Q: The target is an HTH LytTR-type domain-containing protein from an unclassified Flavihumibacter: MVTEELLIRNGKKWVVVPQTQIKYIVSENKLCKVVTATHEYLLSTPLQVLEADLPGHVFIKVHRSCIVAWSSITAITDSAIFIDKLELPVSRKILMDIKNRYQKKYY

The starting binder is a nanobody: DVQLVESGGGSVQAGGSLRLSCAASGKTSGIFAMGWFRQAPGKEREGVAAGITSDGSTYYADSVKGRFTVSLDNAENTVYLQMNSLKPEDTALYYCAATIARTTPESVNRVYLYWGQGTQVTVSS

Predicted complex (target, then binder):
Amino acid sequence: MVTEELLIRNGKKWVVVPQTQIKYIVSENKLCKVVTATHEYLLSTPLQVLEADLPGHVFIKVHRSCIVAWSSITAITDSAIFIDKLELPVSRKILMDIKNRYQKKYY
Amino acid sequence: DVQLVESGGGSVQAGGSLRLSCAASGKTSGIFAMGWFRQAPGKEREGVAAGITSDGSTYYADSVKGRFTVSLDNAENTVYLQMNSLKPEDTALYYCAATIARTTPESVNRVYLYWGQGTQVTVSS
């Protein structure tokens, strides 16, 4: 069973970060940045490793450099997703995959 | 699908100048912003300067205001960093970054999705 937390090295401590607090993860300059509402954590773990370890029903990779939590998507347009005020253009394939997840819940 | 290549780094004595260049190639038409970061040995990476492609707005870290100038050449998909009055504290590996993501906070600390390999700037006293 996949755990609901990440254990992240932060200085002298290992910090427990619940997956439910994660909004998105970006690959930046050979590091990954894990973004929550209150903190940002830098990891040397490659994004591909995080992608493989994180559950696909909770997270989706939307760009070669970006994984987002499904629960963090606040709006969708014909060309982009929003995480609050962050507008991220995505491919049509990614957009279709996102829309298919909400199948039969369109109003 | 976007590659960034920095150039123009080198060694210079304090008070000198250098100009960094970063050329973007690939699917560049969606780039919203380009900018510069730096990381000195043993220090955290910091944002230095940023430019917005659509309106030419620029933003600077306080430590470089008045000494550094960022400029964009949208026709060449290239961002420049003119560094004047260099100090030993400016010694760092300088990275070019670009993003297609949009956000309302106007700062050097945007979400950047593409990164160059870096170019070294060394300022001797």
């Amino acid at each position: 069973m996949v755990t609901e937390e990440l254990l992240i090295r932060n200085g002298k401590k290992w910090v427990v970060v619940p997956q439910t607090q994660i909004k998105y993860i970006v690959s930046e300059n050979k590091l990954c940045k894990v973004v929550t509402a209150t903190h940002e954590y830098l990891l040397s773990t490659p994004l591909q490793v995080l992608e493989a370890d994180l559950p696909g029903h909770v997270f989706i990779k939307v760009h070669r450099s970006c994984i987002v939590a499904w629960s963090s998507i606040t709006a969708i347009t014909d060309s982009a997703i929003f995480i609050d005020k962050l507008e991220l253009p995505v491919s049509r394939k990614i957009l279709m995959d996102i829309k298919n997840r909400y199948q039969k819940k369109y109003y | 699908d976007v590659q960034l290549v920095e150039s123009g780094g080198g060694s210079v004595q304090a008070g000198g100048s250098l100009r960094l260049s970063c050329a973007a190639s690939g699917k560049t038409s969606g780039i919203f912003a380009m900018g510069w970061f730096r990381q000195a040995p043993g220090k955290e990476r910091e944002g230095v300067a940023a430019g917005i492609t659509s309106d030419g707005s620029t933003y600077y870290a306080d430590s470089v205001k008045g000494r550094f100038t960022v400029s964009l050449d949208n026709a060449e998909n290239t961002v420049y960093l003119q560094m004047n009055s260099l100090k030993p504290e400016d010694t760092a590996l300088y990275y070019c970054a670009a993003t297609i993501a949009r956000t309302t906070p106007e700062s050097v600390n945007r979400v950047y999705l593409y990164w160059g390999q870096g170019t070294q700037v060394t300022v001797s006293s």

How does it sit on the target?

A: Mostly through CDR3. With each chain numbered sequentially, binder Val111 lies against target Tyr24, Val26 and Leu86, and binder Ile100 against Leu88 and Pro89. Binder Arg102 pairs backbone to backbone with target Glu87, while binder Leu113 and Tyr114 meet the stretch from His63 to Ser65. In the framework, Asp1 and Arg45 form salt bridges with target Arg64 and Glu28, Tyr95 rests on Asn29, and Trp115 on Glu28 and Asn29. All structures and changes in binding here are computed, not measured.

Q: Does the Ala101Arg variant, in CDR3, represent a predicted improvement in binding?

A: No, a large regression. Ala101 only grazes target residues Leu86 to Pro89, and with arginine the binder has no reliable placement. A long, charged side chain probably fits poorly beside the two leucines there.

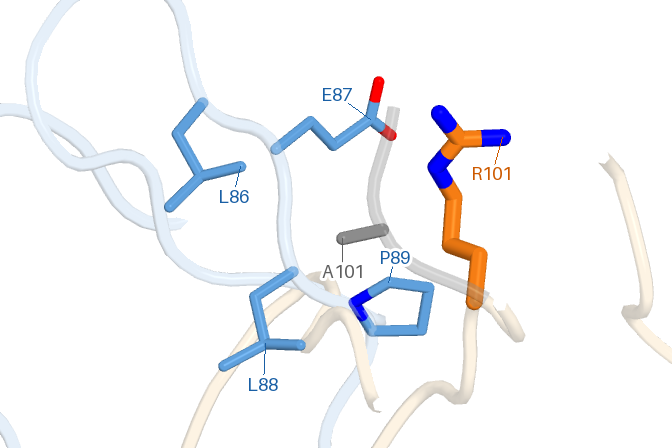
Ala101Arg laid onto the earlier pose near target Leu86, Glu87, Leu88 and Pro89, with the old side chain gray, the new one orange and target residues blue. Only one of the repeated predictions is pictured each time, with dashes for its possible hydrogen bonds; the text counts only contacts that most of the models share.

Q: Is Val111Ala, also in CDR3, expected to gain affinity?

A: No, predicted affinity falls sharply. Valine covers target Tyr24, Val26 and Leu86, whereas alanine just brushes Tyr24 and Leu86. Binder Asp1 and Ala101 gain some packing, but losing two methyl groups seems to leave this hydrophobic patch underfilled.

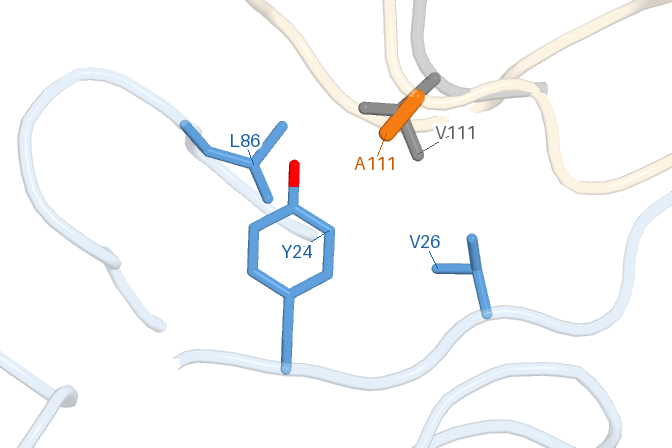
Val111Ala with target Tyr24, Val26 and Leu86.

Q: Assume Tyr114Arg is introduced at the end of CDR3. Is binding predicted to drop?

A: Yes, steeply. Tyrosine hydrogen-bonds to target His63 and lies against His63 and Arg64. With arginine, no dependable pose emerges. It lacks the aromatic ring and would bring a positive charge close to Arg64, either of which could matter.

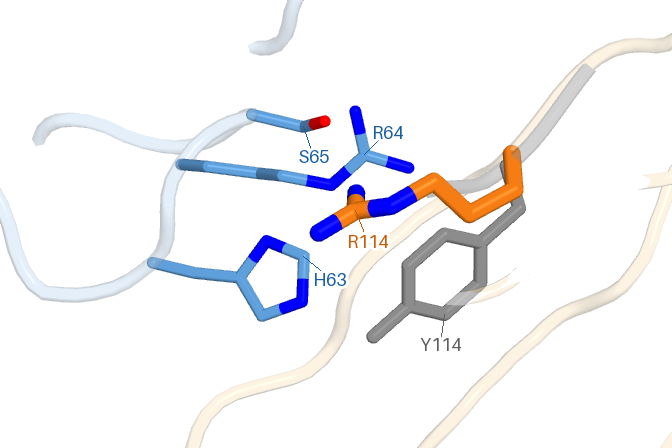
Tyr114Arg laid onto the earlier pose beside target His63, Arg64 and Ser65.

Q: Would Val111Tyr make a stronger or a weaker candidate?

A: Much weaker, the prediction suggests. Valine's packing on target Tyr24, Val26 and Leu86 gives way to an uncertain binding arrangement. With alanine apparently too small and tyrosine probably too bulky, the site seems to need a compact side chain that still fills it.

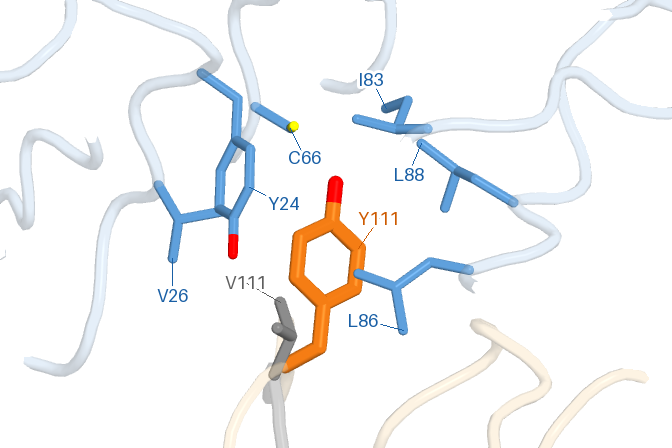
Val111Tyr with target Tyr24, Val26, Cys66, Ile83, Leu86 and Leu88.

Q: Up, down or flat: how does Tyr114Gly affect modelled binding?

A: Far down, and the binder's position becomes unclear. Glycine removes the side chain that rests on target His63 and Arg64 and makes the backbone more flexible. It adds no charge, so repulsion cannot account for both results at this position.

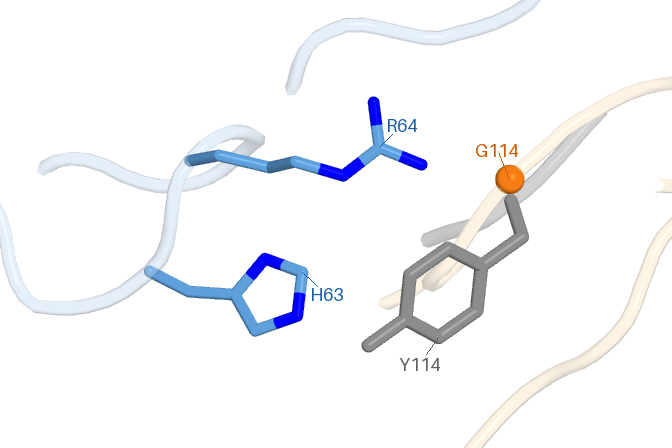
Tyr114Gly laid onto the earlier pose next to target His63 and Arg64.

Q: Does Arg110Ile, in CDR3, improve predicted binding?

A: Yes, an improvement, and this becomes the best design so far. Neither arginine nor isoleucine keeps a consistent contact with the target, so the contacts do not explain it. A branched, uncharged residue might favor a useful loop shape, but that is conjecture.

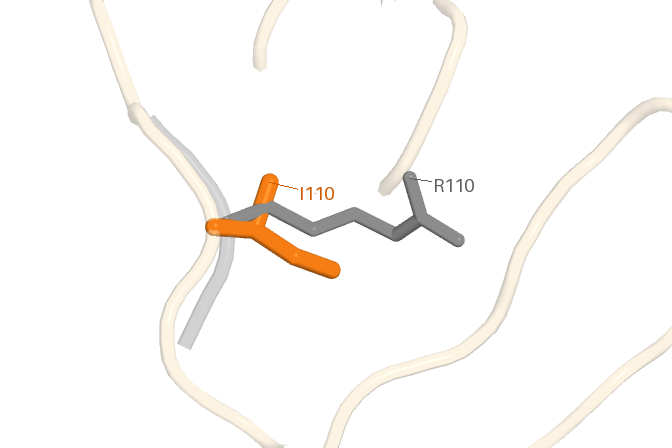
Arg110Ile, with no target residue near enough to be drawn.

Q: With Ile110 in place, is Ile100Pro in CDR3 predicted to raise affinity?

A: No, computed affinity is about the same, so Ile100 stays. Both side chains lie against target Pro89. Proline's ring apparently supplies comparable nonpolar surface, and the loop tolerates its restricted backbone.

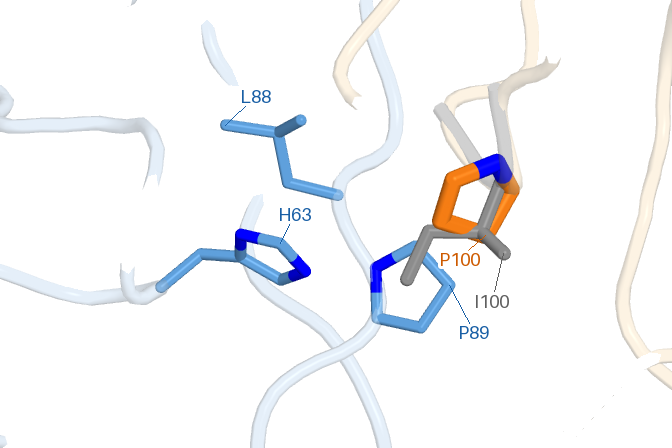
Ile100Pro with target His63, Leu88 and Pro89.

Q: Suppose CDR3 takes Leu113Trp. Is binding predicted to drop?

A: Yes, by a wide margin. Leucine nestles against target His63 and Ser65, and its backbone hydrogen-bonds to Ser65. The tryptophan variant cannot be placed with confidence. Its large ring system may prevent the close approach that this bond requires.

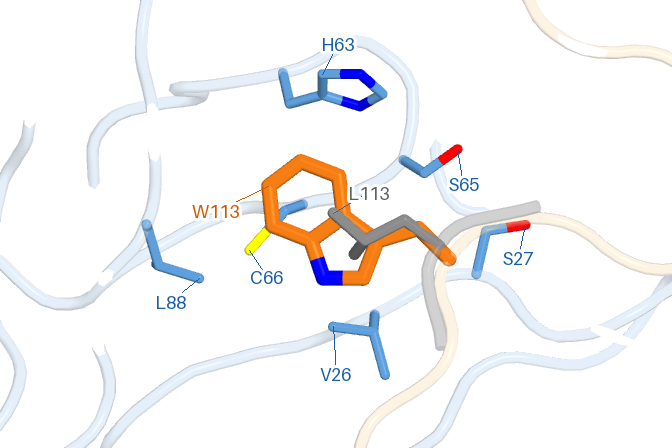
Leu113Trp with target Val26, Ser27, His63, Ser65, Cys66 and Leu88.

Q: Would Pro105Thr, in the middle of CDR3, be a stronger or a weaker candidate?

A: Neither; it seems equivalent in the prediction, and proline is kept. Pro105 has no lasting contact with the target, and threonine only skims target Lys85. A position so peripheral plausibly accepts either a rigid ring or a small polar group.

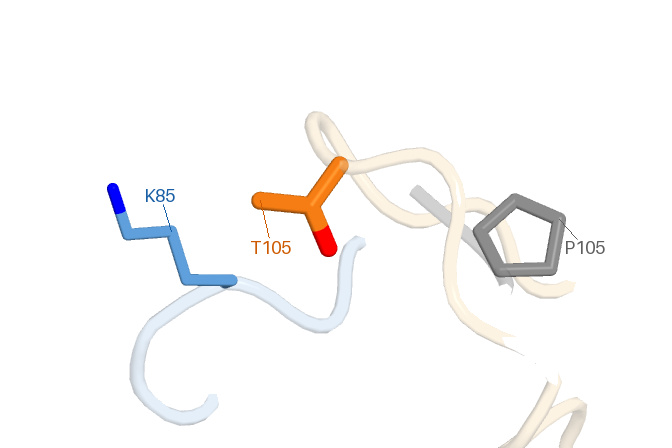
Pro105Thr near target Lys85, with the old binder laid onto the new pose.

Q: Up, down or flat for predicted binding with Tyr114Ala?

A: Down, heavily, again without a trustworthy pose. A methyl group cannot reproduce tyrosine's packing and hydrogen bonding at target His63. Alanine avoids both arginine's charge and glycine's flexibility, so the loss of tyrosine itself is the likeliest common cause.

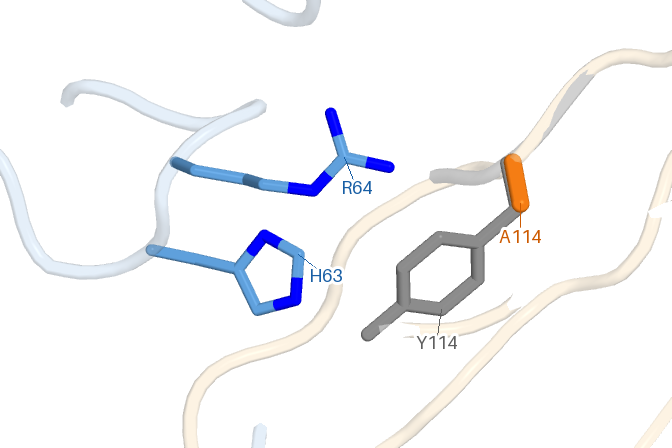
Tyr114Ala laid onto the earlier pose by target His63 and Arg64.

Q: Does Thr103Asp, in CDR3, represent an improvement in modelled binding?

A: Yes, and it joins Ile110 in the best design so far. Threonine makes only glancing contact with target Lys85 and Leu86, while aspartate settles against Leu86. Its negative charge may also suit the nearby lysine, although no salt bridge appears in this variant.

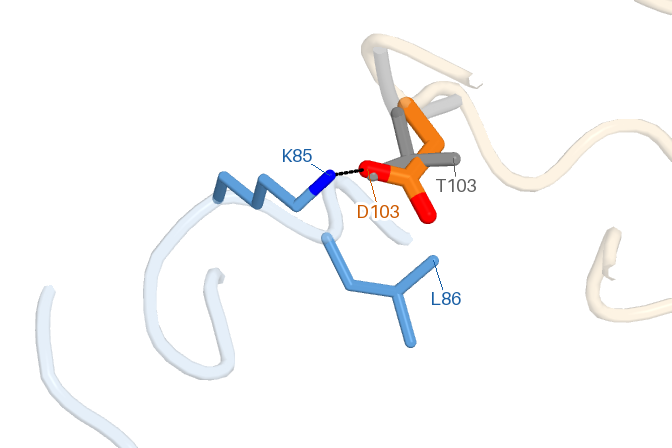
Thr103Asp with target Lys85 and Leu86.

Q: Are Arg102Lys and Val111Pro together, both in CDR3, expected to gain affinity?

A: No, the pair reduces predicted affinity and is not kept. Lysine preserves arginine's packing and backbone hydrogen bond with target Glu87. Val111 by now rests on target Tyr24 and Leu86, and proline reaches Val26 as well. Binder Tyr112 also gains a backbone hydrogen bond to target Glu28. These contacts do not explain the decline, and neither replacement can be blamed alone.

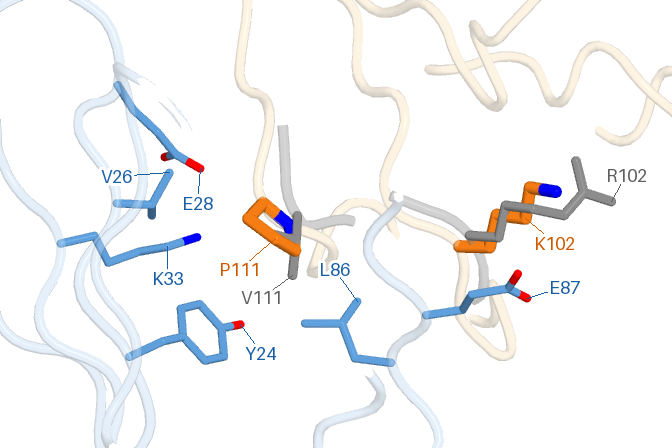
Val111Pro and Arg102Lys with target Tyr24, Val26, Glu28, Lys33, Leu86 and Glu87.

Q: Assume Val111Pro comes with its CDR3 neighbor Tyr112Trp instead. Is binding predicted to drop?

A: No, it is predicted to rise, and both enter the best design so far. Proline, compact and nonpolar like valine, again adds target Val26 to Tyr24 and Leu86. Where Tyr112 only brushes target Ser27, Trp112 makes a backbone hydrogen bond to Glu28. Binder Arg45 now packs against Glu28 and Ile110 against Leu86, while Leu113 loses its packing on Ser65. The loop seems to settle a little differently, but this comparison cannot divide the credit.

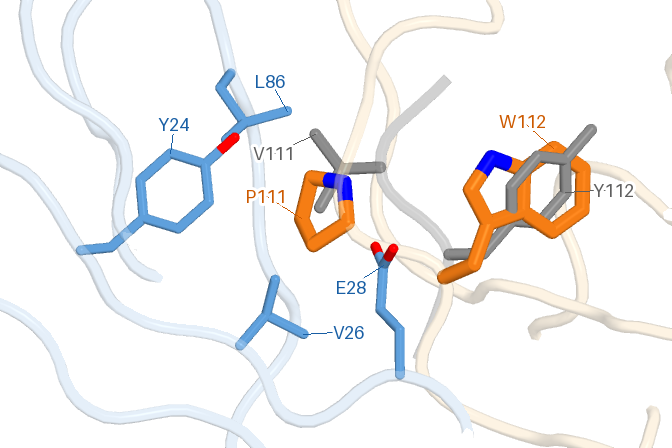
Val111Pro and Tyr112Trp with target Tyr24, Val26, Glu28 and Leu86.

Q: Would Asp103Asn with Asn109Gly, both in CDR3, give a stronger or a weaker candidate?

A: Weaker, by the prediction, so neither is kept. In the best design so far, Asp103 only lightly meets target Lys85 and Leu86, and asparagine sits more fully on Leu86. Position 109 remains marginal, grazing target Lys33 and Glu40 before and Tyr24 and Glu40 after. Binder Ile110 trades its packing on Leu86 for a backbone hydrogen bond to Lys33. The lost charge or a looser loop could be responsible, and the two cannot be separated.

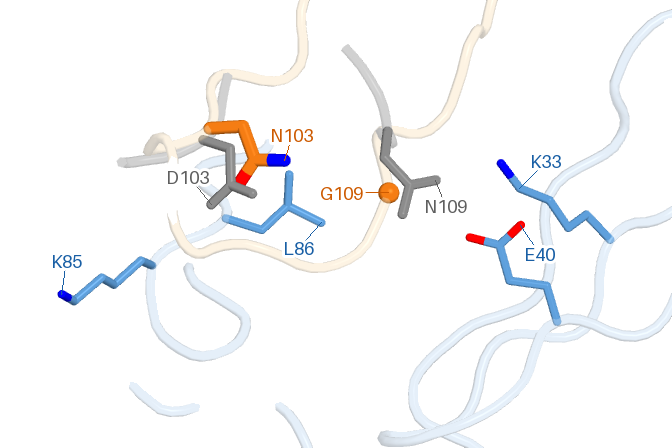
Asn109Gly and Asp103Asn with target Lys33, Glu40, Lys85 and Leu86.

Q: Up, down or flat: what does Ala101Trp do to computed binding?

A: Down, a long way. Alanine hardly meets the target, whereas tryptophan presses against target Tyr24, Cys66, Ile83, Leu86 and Leu88. Binder Ile100 also gains packing on Leu88, and Asp103 a salt bridge with Lys85. However, binder Ile110 and Pro111 both lose their packing on Leu86, and Leu113 loses its backbone hydrogen bond to Ser65. The ring seems to claim space at the expense of the rest of the loop. Taken with the arginine result, this suggests position 101 should stay small.

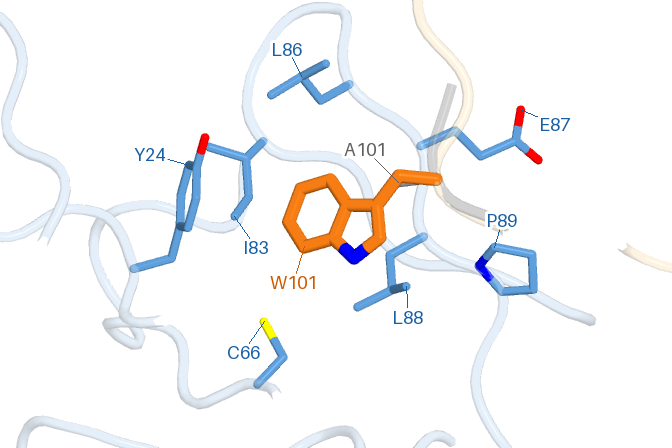
Ala101Trp with target Tyr24, Cys66, Ile83, Leu86, Glu87, Leu88 and Pro89.

Q: Does Trp112Tyr, restoring the original CDR3 residue, improve predicted binding?

A: No, a regression, so Trp112 stays. Both residues make the backbone hydrogen bond to target Glu28. With tyrosine, binder Arg45 loses its packing on Glu28, although binder Asp1, Thr104 and Leu113 gain contacts with target Arg64, Lys85 and Ser65, respectively. This variant isolates a benefit of tryptophan alongside Pro111, perhaps through support for Arg45. The Glu28 bond appears in both Pro111 variants that have tyrosine here, so it may follow from the proline.

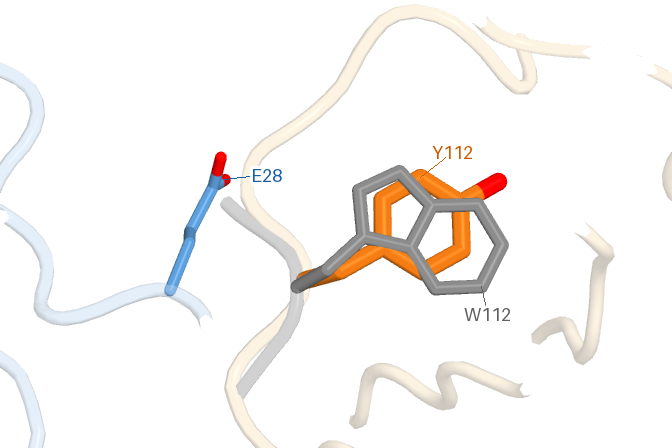
Trp112Tyr with target Glu28.

Q: Which design is best overall?

A: The one carrying Thr103Asp, Arg110Ile, Val111Pro and Tyr112Trp. It is predicted to bind far better than the start, with a confidently modelled interface. Its sequence is: DVQLVESGGGSVQAGGSLRLSCAASGKTSGIFAMGWFRQAPGKEREGVAAGITSDGSTYYADSVKGRFTVSLDNAENTVYLQMNSLKPEDTALYYCAATIARDTPESVNIPWLYWGQGTQVTVSS

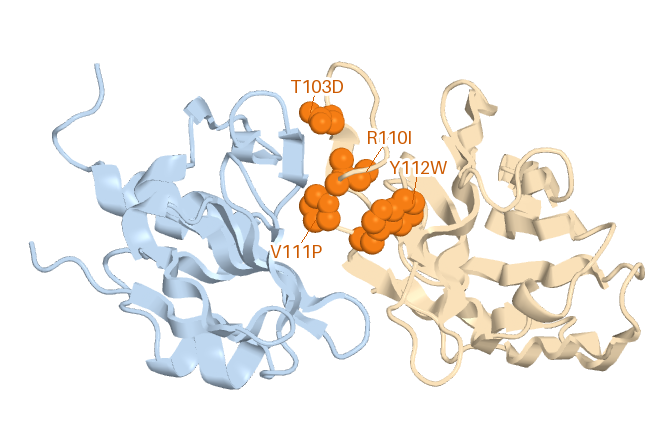
The final complex, with the target pale blue, the binder pale orange and the side chains that differ from the start as orange spheres.

Q: What does this target want from a binder?

A: The predictions favor a CDR3 that fits closely against the target's strands. Binder position 111 needs a compact nonpolar side chain on target Tyr24, Val26 and Leu86: valine, or proline paired with Trp112. Around target His63 and Ser65, they favor binder Leu113 with its backbone hydrogen bond and Tyr114 with its ring and hydrogen bond. Asp103 near target Lys85 and Leu86 helps, as does Ile110, though the reasons are less certain.

The final model also keeps binder Arg102 paired with target Glu87, the framework salt bridges from Asp1 to Arg64 and Arg45 to Glu28, and Tyr95 and Trp115 against Asn29. Binder position 100 accepts isoleucine or proline, and 105 proline or threonine.

The predictions argue against bulky replacements at binder positions 101, 111 and 113, against shrinking 111 to alanine, and against giving up Tyr114. Extra contacts are a poor bargain when they displace the loop's existing ones.